Scientist: This face of a HAMP domain-containing histidine kinase from a Chitinophagaceae bacterium mixes small nonpolar side chains with acidic and basic ones on strands and loops. How does a nanobody cover the first kind while accommodating the charges?

The target: MKNMIAEQQTTSRLFQLVEQLVRSSQPSLTKSHSCVVNDIPEDLLVHTDQEMLSTVISGMLGIAITNAKDSCIRISATMNSNMVNLDLRDYNRFNSYSSASGLRHMQTLVSRIGGTLALVSRRQGEKTIALSFPCRQDAA

The starting nanobody: QVQLQESGGGLVQAGGSLRLSCAASGSDISRGPVGWYRQAPGKQREFVAISHRRQEFPAGSVKGRFTISRDNAKNTVYLQMNSLEPEDTAVYYCNVFVNRGEYWGQGTQVTVSA

Folding the sequences together gives this model.
Amino acid sequence: MKNMIAEQQTTSRLFQLVEQLVRSSQPSLTKSHSCVVNDIPEDLLVHTDQEMLSTVISGMLGIAITNAKDSCIRISATMNSNMVNLDLRDYNRFNSYSSASGLRHMQTLVSRIGGTLALVSRRQGEKTIALSFPCRQDAA
Amino acid sequence: QVQLQESGGGLVQAGGSLRLSCAASGSDISRGPVGWYRQAPGKQREFVAISHRRQEFPAGSVKGRFTISRDNAKNTVYLQMNSLEPEDTAVYYCNVFVNRGEYWGQGTQVTVSA
């Protein structure tokens, strides 16, 4: 019999959570001659379901890294009015992020944390996977 | 307001060296990511090198030939380019992050002749 697991929200440093996920991706990054620069503020705290957030961010990293070649993926985040905006940016044309099925698969998970996930193309060839989700500012 | 000024570009023969500089004013750039990108005519901008948190990561195509460095006292980022090849010809852009803002320089032309 499986116990019903209550959604467990914890306060954590977003930088550290992302840093662990990047470390797990290092073999793939090394193979593609690519890096991730984690530019998330070290003092940014998030109060949310850490397991679900980690799953979403791992998926985002997977999409960004799968076709990376000689690239640098920059991760940044901001908090505004209880909304966290987390971006993965890459100037690598070969990493098109064109698979709609990869993003659709993740939308169900993202919606469970009240968030949205989008692929944005900007000038100069930049591709951005943008995650936005609600989070309380004053964690217990 | 952050302002970036690149310098050090020019014409050089293959096998030669150049040192690019990016001097910042208006804010201290010592704590955020800083980097160099380049764009050849008709091509997309591409990553060259980045420095963040005492780590330096050159792109695979320039590894062993290009080195990024900083001089925090001068609020300046450098790109030392050795063993230059004609394929390195491009406009080189400095990129810095300050106060959660991203800033780009105007670019400096590097031309490598055979």

Colleague: Every structure and binding outcome here is a model's prediction, with no measurement behind it. Residues are numbered sequentially along each chain, without an antibody scheme. Each variant is compared with the parent, the best design so far.

Scientist: Take R53K with F57N, in the binder's CDR2. Arg53 lies against the target's Phe15 and forms a salt bridge with its Glu42, while Phe57 touches its Cys35.

Colleague: The pair comes out ahead in the prediction and becomes the parent. Lys53 keeps the bridge but leaves Phe15, Asn57 still touches Cys35, and the binder's His52 gains a hydrogen bond to the target's Asn38 backbone. The Phe15 contact and the aromatic ring seem dispensable, though neither substitution can be credited alone.

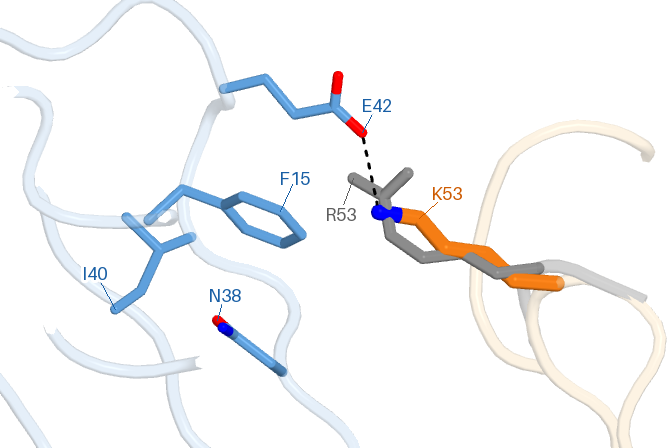
R53K near the target's Phe15, Asn38, Ile40 and Glu42, with the old side chain gray, the new one orange and target residues blue. Only one of the repeated predictions is pictured each time, with dashes for its possible hydrogen bonds; the description keeps to bonds found in a majority of the models.

Scientist: What about P33V in CDR1? Pro33 rests on the target's Val37 and Asp39.

Colleague: It comes out about level, so the parent stays. Val33 keeps those contacts and reaches the target's Arg74, while His52 loses its hydrogen bond. Another compact side chain apparently fits.

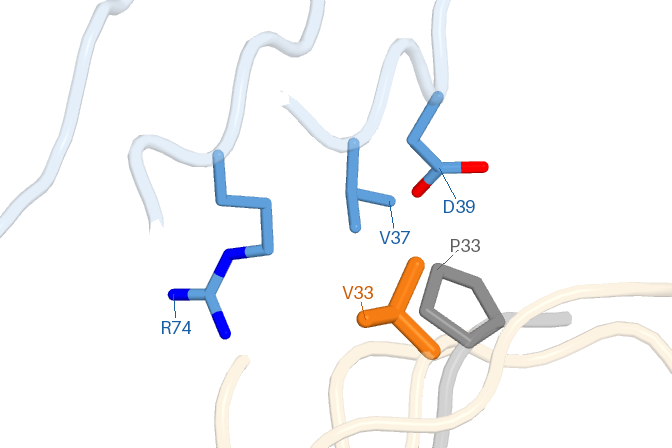
P33V with the target's Val37, Asp39 and Arg74.

Scientist: And V34A next door, where the valine has no lasting target contact?

Colleague: The prediction is essentially unchanged, and Val34 is retained. Alanine makes no steady contact either, which may explain the indifference.

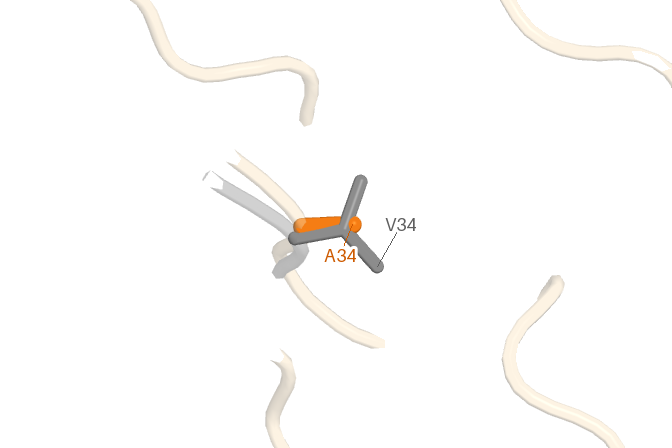
V34A, with no target residue near enough to draw.

Scientist: Suppose P33K accompanies F97E. Pro33 covers Val37 and Asp39, and the binder's Phe97, in CDR3, leans on Arg74.

Colleague: The calculation disfavors this variant. Lys33 pairs with Asp39, and Glu97 with the target's Arg74 and Arg89. However, Lys33 leaves Val37 and sits near the like charge of Arg89, the binder's Glu46 approaches the target's Asp70, and His52 trades its Asn38 bond for one to Asp39. Repulsion and lost packing may outweigh the new salt bridges.

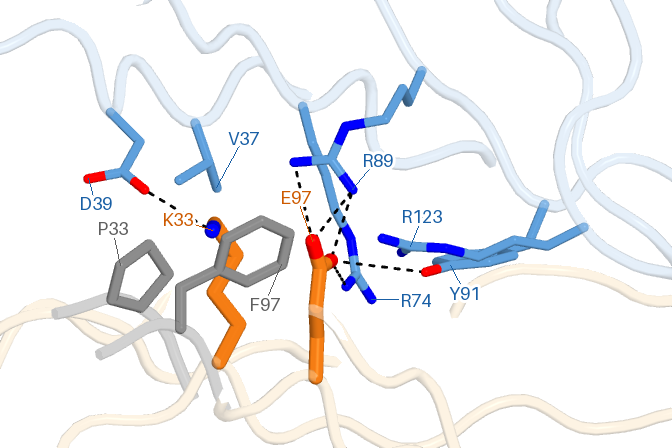
P33K and F97E with the target's Val37, Asp39, Arg74, Arg89 and Tyr91.

Scientist: How does P33Y fare over the same Val37 and Asp39?

Colleague: It comes out far behind in the prediction, with no reliable placement on the target. Since valine is tolerated, the aromatic ring is probably too bulky.

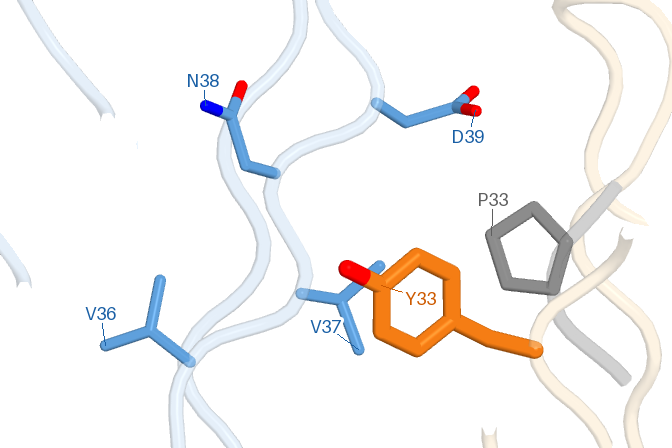
P33Y beside the target's Val36, Val37, Asn38 and Asp39.

Scientist: Consider E102K in CDR3. The binder's Glu102 bridges to Arg89 but also lies near the target's Glu126.

Colleague: This is strongly disfavored by the calculation, and the binding geometry becomes uncertain. Lysine might suit Glu126, but it would turn attraction to Arg89 into repulsion, which likely matters more.

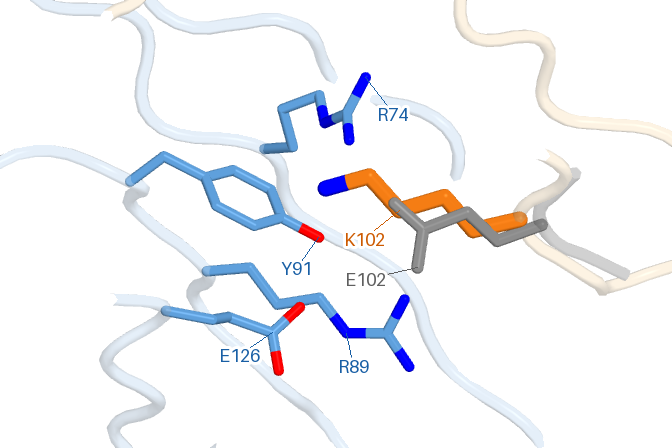
E102K laid onto the parent's pose, with the target's Arg74, Arg89, Tyr91 and Glu126.

Scientist: What of K53S with N95F? Lys53 pairs with Glu42, and Asn95 in CDR3 hydrogen-bonds to Arg74.

Colleague: Together they fall far behind in the prediction, without a dependable pose. Serine cannot form the salt bridge, and phenylalanine cannot accept that hydrogen bond. Either loss could be responsible.

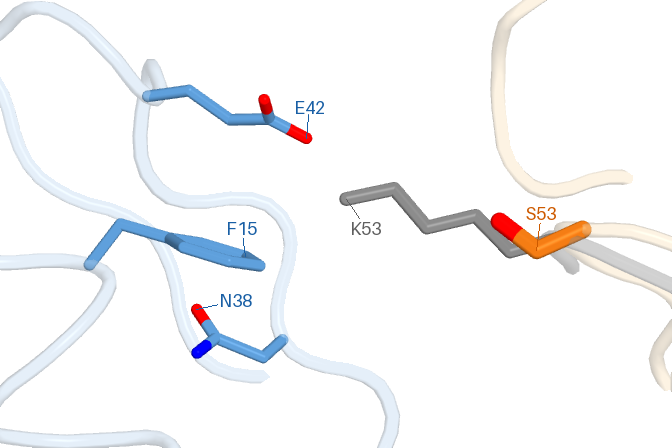
K53S laid onto the parent's pose, with the target's Phe15, Asn38 and Glu42.

Scientist: The binder's Ile50, in CDR2, sits against the target's Val37 and Cys72. What does I50F do?

Colleague: The calculation disfavors it heavily and settles on no convincing arrangement. A rigid ring may not fit where the branched chain does.

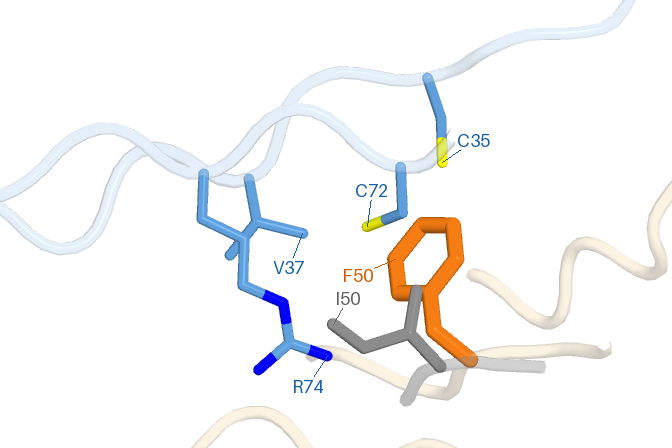
I50F with the target's Cys35, Val37, Cys72 and Arg74.

Scientist: And I50P at that Val37 and Cys72 patch?

Colleague: It too comes out far behind. Pro50 has no stable target contact, and the binder shifts: its Pro33 and His52 leave Val37, while its Phe47 moves onto Val37 and Arg74. Proline plausibly distorts the backbone as well as removing the packing.

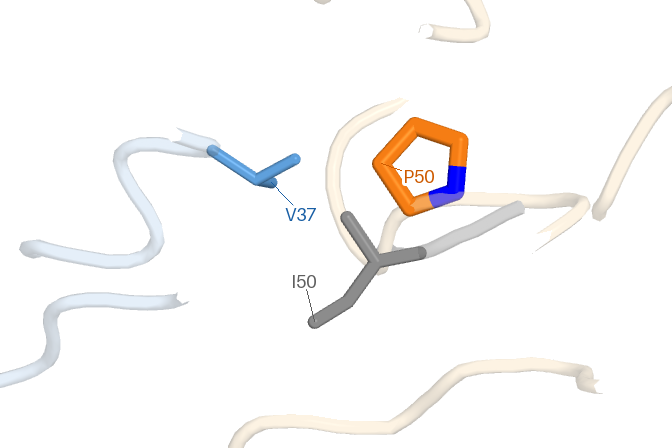
I50P near the target's Val37, with the parent laid onto the new pose.

Scientist: I50T keeps the branching of the isoleucine that touches Val37 and Cys72. How does it compare?

Colleague: The prediction puts it far behind, although Thr50 touches the same residues. The contacts alone don't explain that; perhaps a shorter, more polar side chain covers the patch poorly.

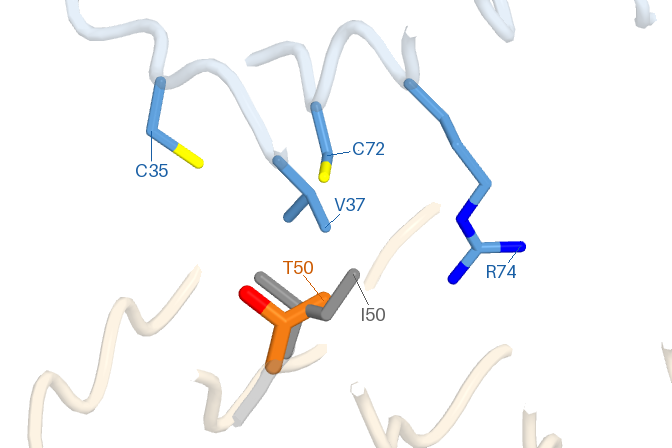
I50T with the target's Cys35, Val37, Cys72 and Arg74.

Scientist: What happens with A59D in CDR2? Ala59 only grazes Asp70.

Colleague: It is disfavored by the calculation. Asp59 finds no steady partner, and the pose shifts, breaking the Lys53 bridge and the His52 hydrogen bond, though Phe97 gains contacts. Repulsion from Asp70 may contribute.

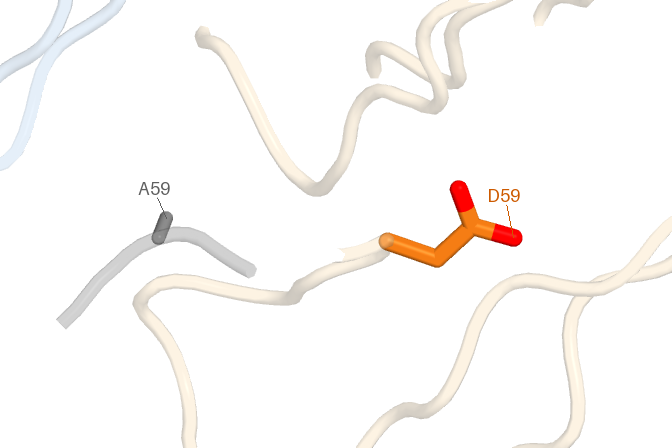
A59D with the parent laid onto the new pose and no target residue close enough to draw.

Scientist: Now combine P33L with I50Q. Both old residues touch Val37, with Pro33 also on Asp39 and Ile50 on Cys72.

Colleague: That variant comes out far behind, and no trustworthy pose emerges. Polar glutamine probably suits the patch badly, but leucine may also crowd position 33.

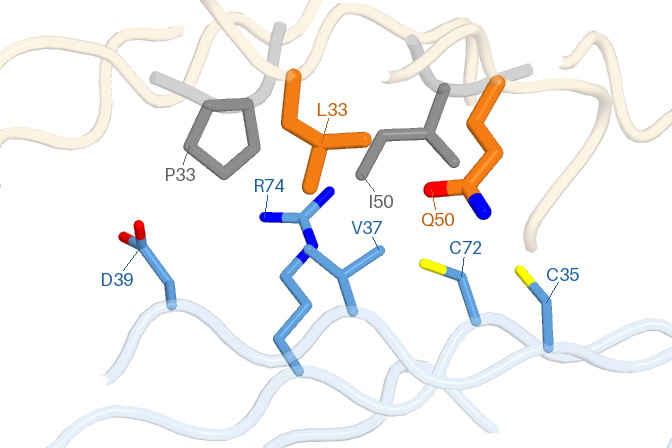
I50Q and P33L with the target's Cys35, Val37, Asp39, Cys72 and Arg74.

Scientist: What if A59L replaces the alanine that brushes Asp70?

Colleague: The calculation disfavors it. Leu59 does reach Asp70, but a greasy group offers a carboxylate little. With aspartate also behind, this position seems to prefer something small.

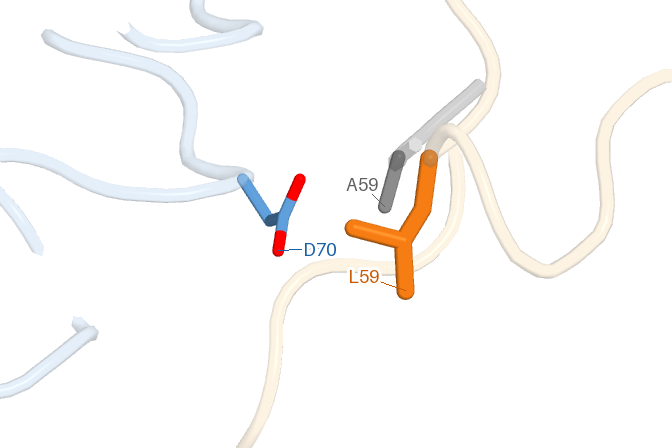
A59L beside the target's Asp70.

Scientist: How about F97L, replacing the ring that leans on Arg74?

Colleague: It comes out ahead in the prediction and is the new parent. Leu97 still touches Arg74. The binder's Ile50 now reaches Arg74, its His52 touches Asp39 while losing the Asn38 bond, and its Arg45 meets the target's Tyr91. A smaller side chain may let its neighbors settle closer.

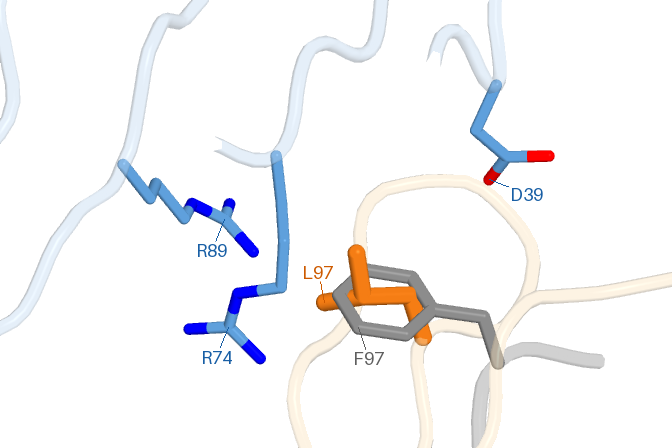
F97L with the target's Asp39, Arg74 and Arg89.

Scientist: Take P33M with E102I. Pro33 rests on Val37 and Asp39, and in this parent Glu102 pairs with Arg74, still near Glu126.

Colleague: The combination is strongly disfavored by the calculation, leaving the pose unresolved. Losing the acid would fit the E102K result, but methionine's length could hurt too.

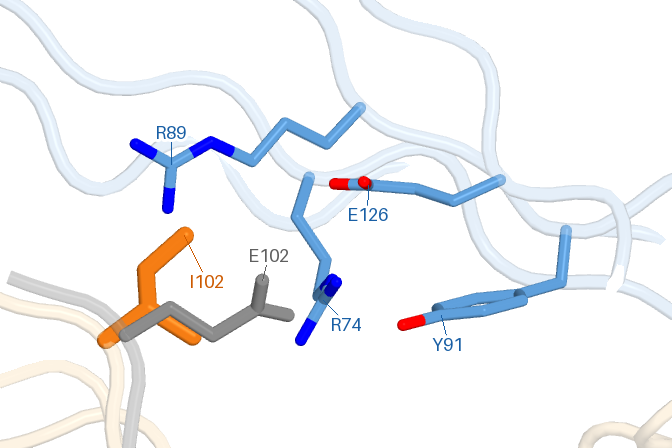
E102I laid onto the parent's pose, with the target's Arg74, Arg89, Tyr91 and Glu126.

Scientist: And L97D with G101D, both in CDR3? Leu97 touches Arg74, while Gly101 has no consistent partner.

Colleague: The calculation favors them, and both carry forward. Asp97 forms a salt bridge with Arg74 and a hydrogen bond with Tyr91. Arg45 leaves Tyr91 and gains a backbone hydrogen bond with the target's Arg93, while Glu102 releases Arg74. Asp101 makes no steady contact, yet its charge could help near the arginines, so the credit cannot be divided.

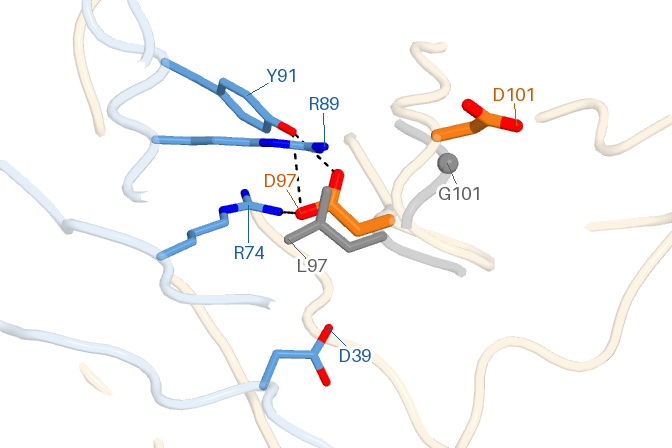
L97D and G101D with the target's Asp39, Arg74, Arg89 and Tyr91.

Scientist: What does D97Y do, given that Asp97 engages both Arg74 and Tyr91?

Colleague: It comes out far behind in the prediction. Tyr97 hydrogen-bonds to Arg74 and Arg89, but the salt bridge goes, as do the binder's Tyr37 bond to Arg74 and the Arg45 contacts with Arg93. With Asp101 unchanged, this suggests that a short acid suits position 97 better than a large ring.

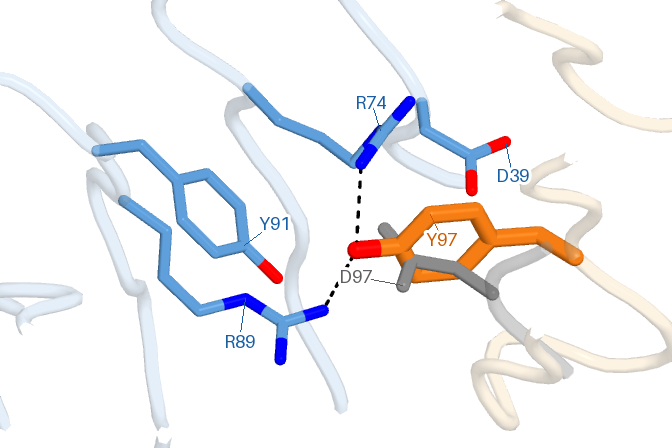
D97Y with the target's Asp39, Arg74, Arg89 and Tyr91.

Scientist: Which design is best overall?

Colleague: The one carrying R53K, F57N, F97D and G101D, which comes out far ahead of the start and has a confidently predicted interface.

Its sequence: QVQLQESGGGLVQAGGSLRLSCAASGSDISRGPVGWYRQAPGKQREFVAISHKRQENPAGSVKGRFTISRDNAKNTVYLQMNSLEPEDTAVYYCNVDVNRDEYWGQGTQVTVSA

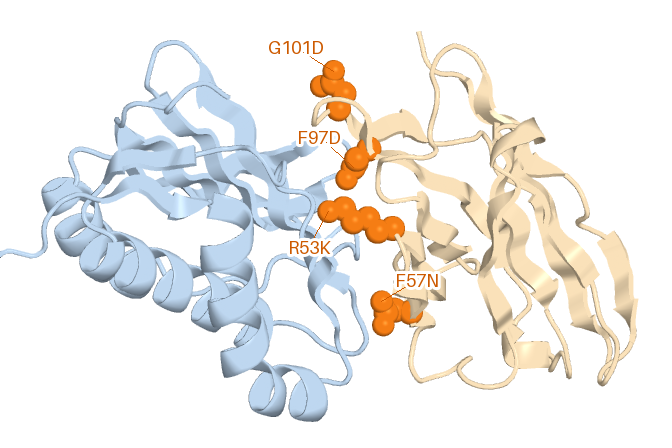
The whole final complex, with the target pale blue, the binder pale orange and side chains that differ from the start as orange spheres.

Scientist: So what does this target want from a binder?

Colleague: The predictions favor compact nonpolar cover for its Val37 and Cys72, supplied by the binder's Ile50, with Pro33 or a valine also over Val37. Around the target's Arg74 and Tyr91 they favor polar partners: the binder's Asp97, Asn95 and Tyr37. They also favor keeping a positive charge at 53 for the target's Glu42, and an acid at 102, which in the best design pairs with the target's Arg122.

They argue against aromatic rings at binder positions 33, 50 and 97, proline or polar residues at 50, larger side chains at 59, and charge reversal at 102. Added salt bridges or hydrogen bonds do not ensure better predicted binding when the surrounding fit suffers.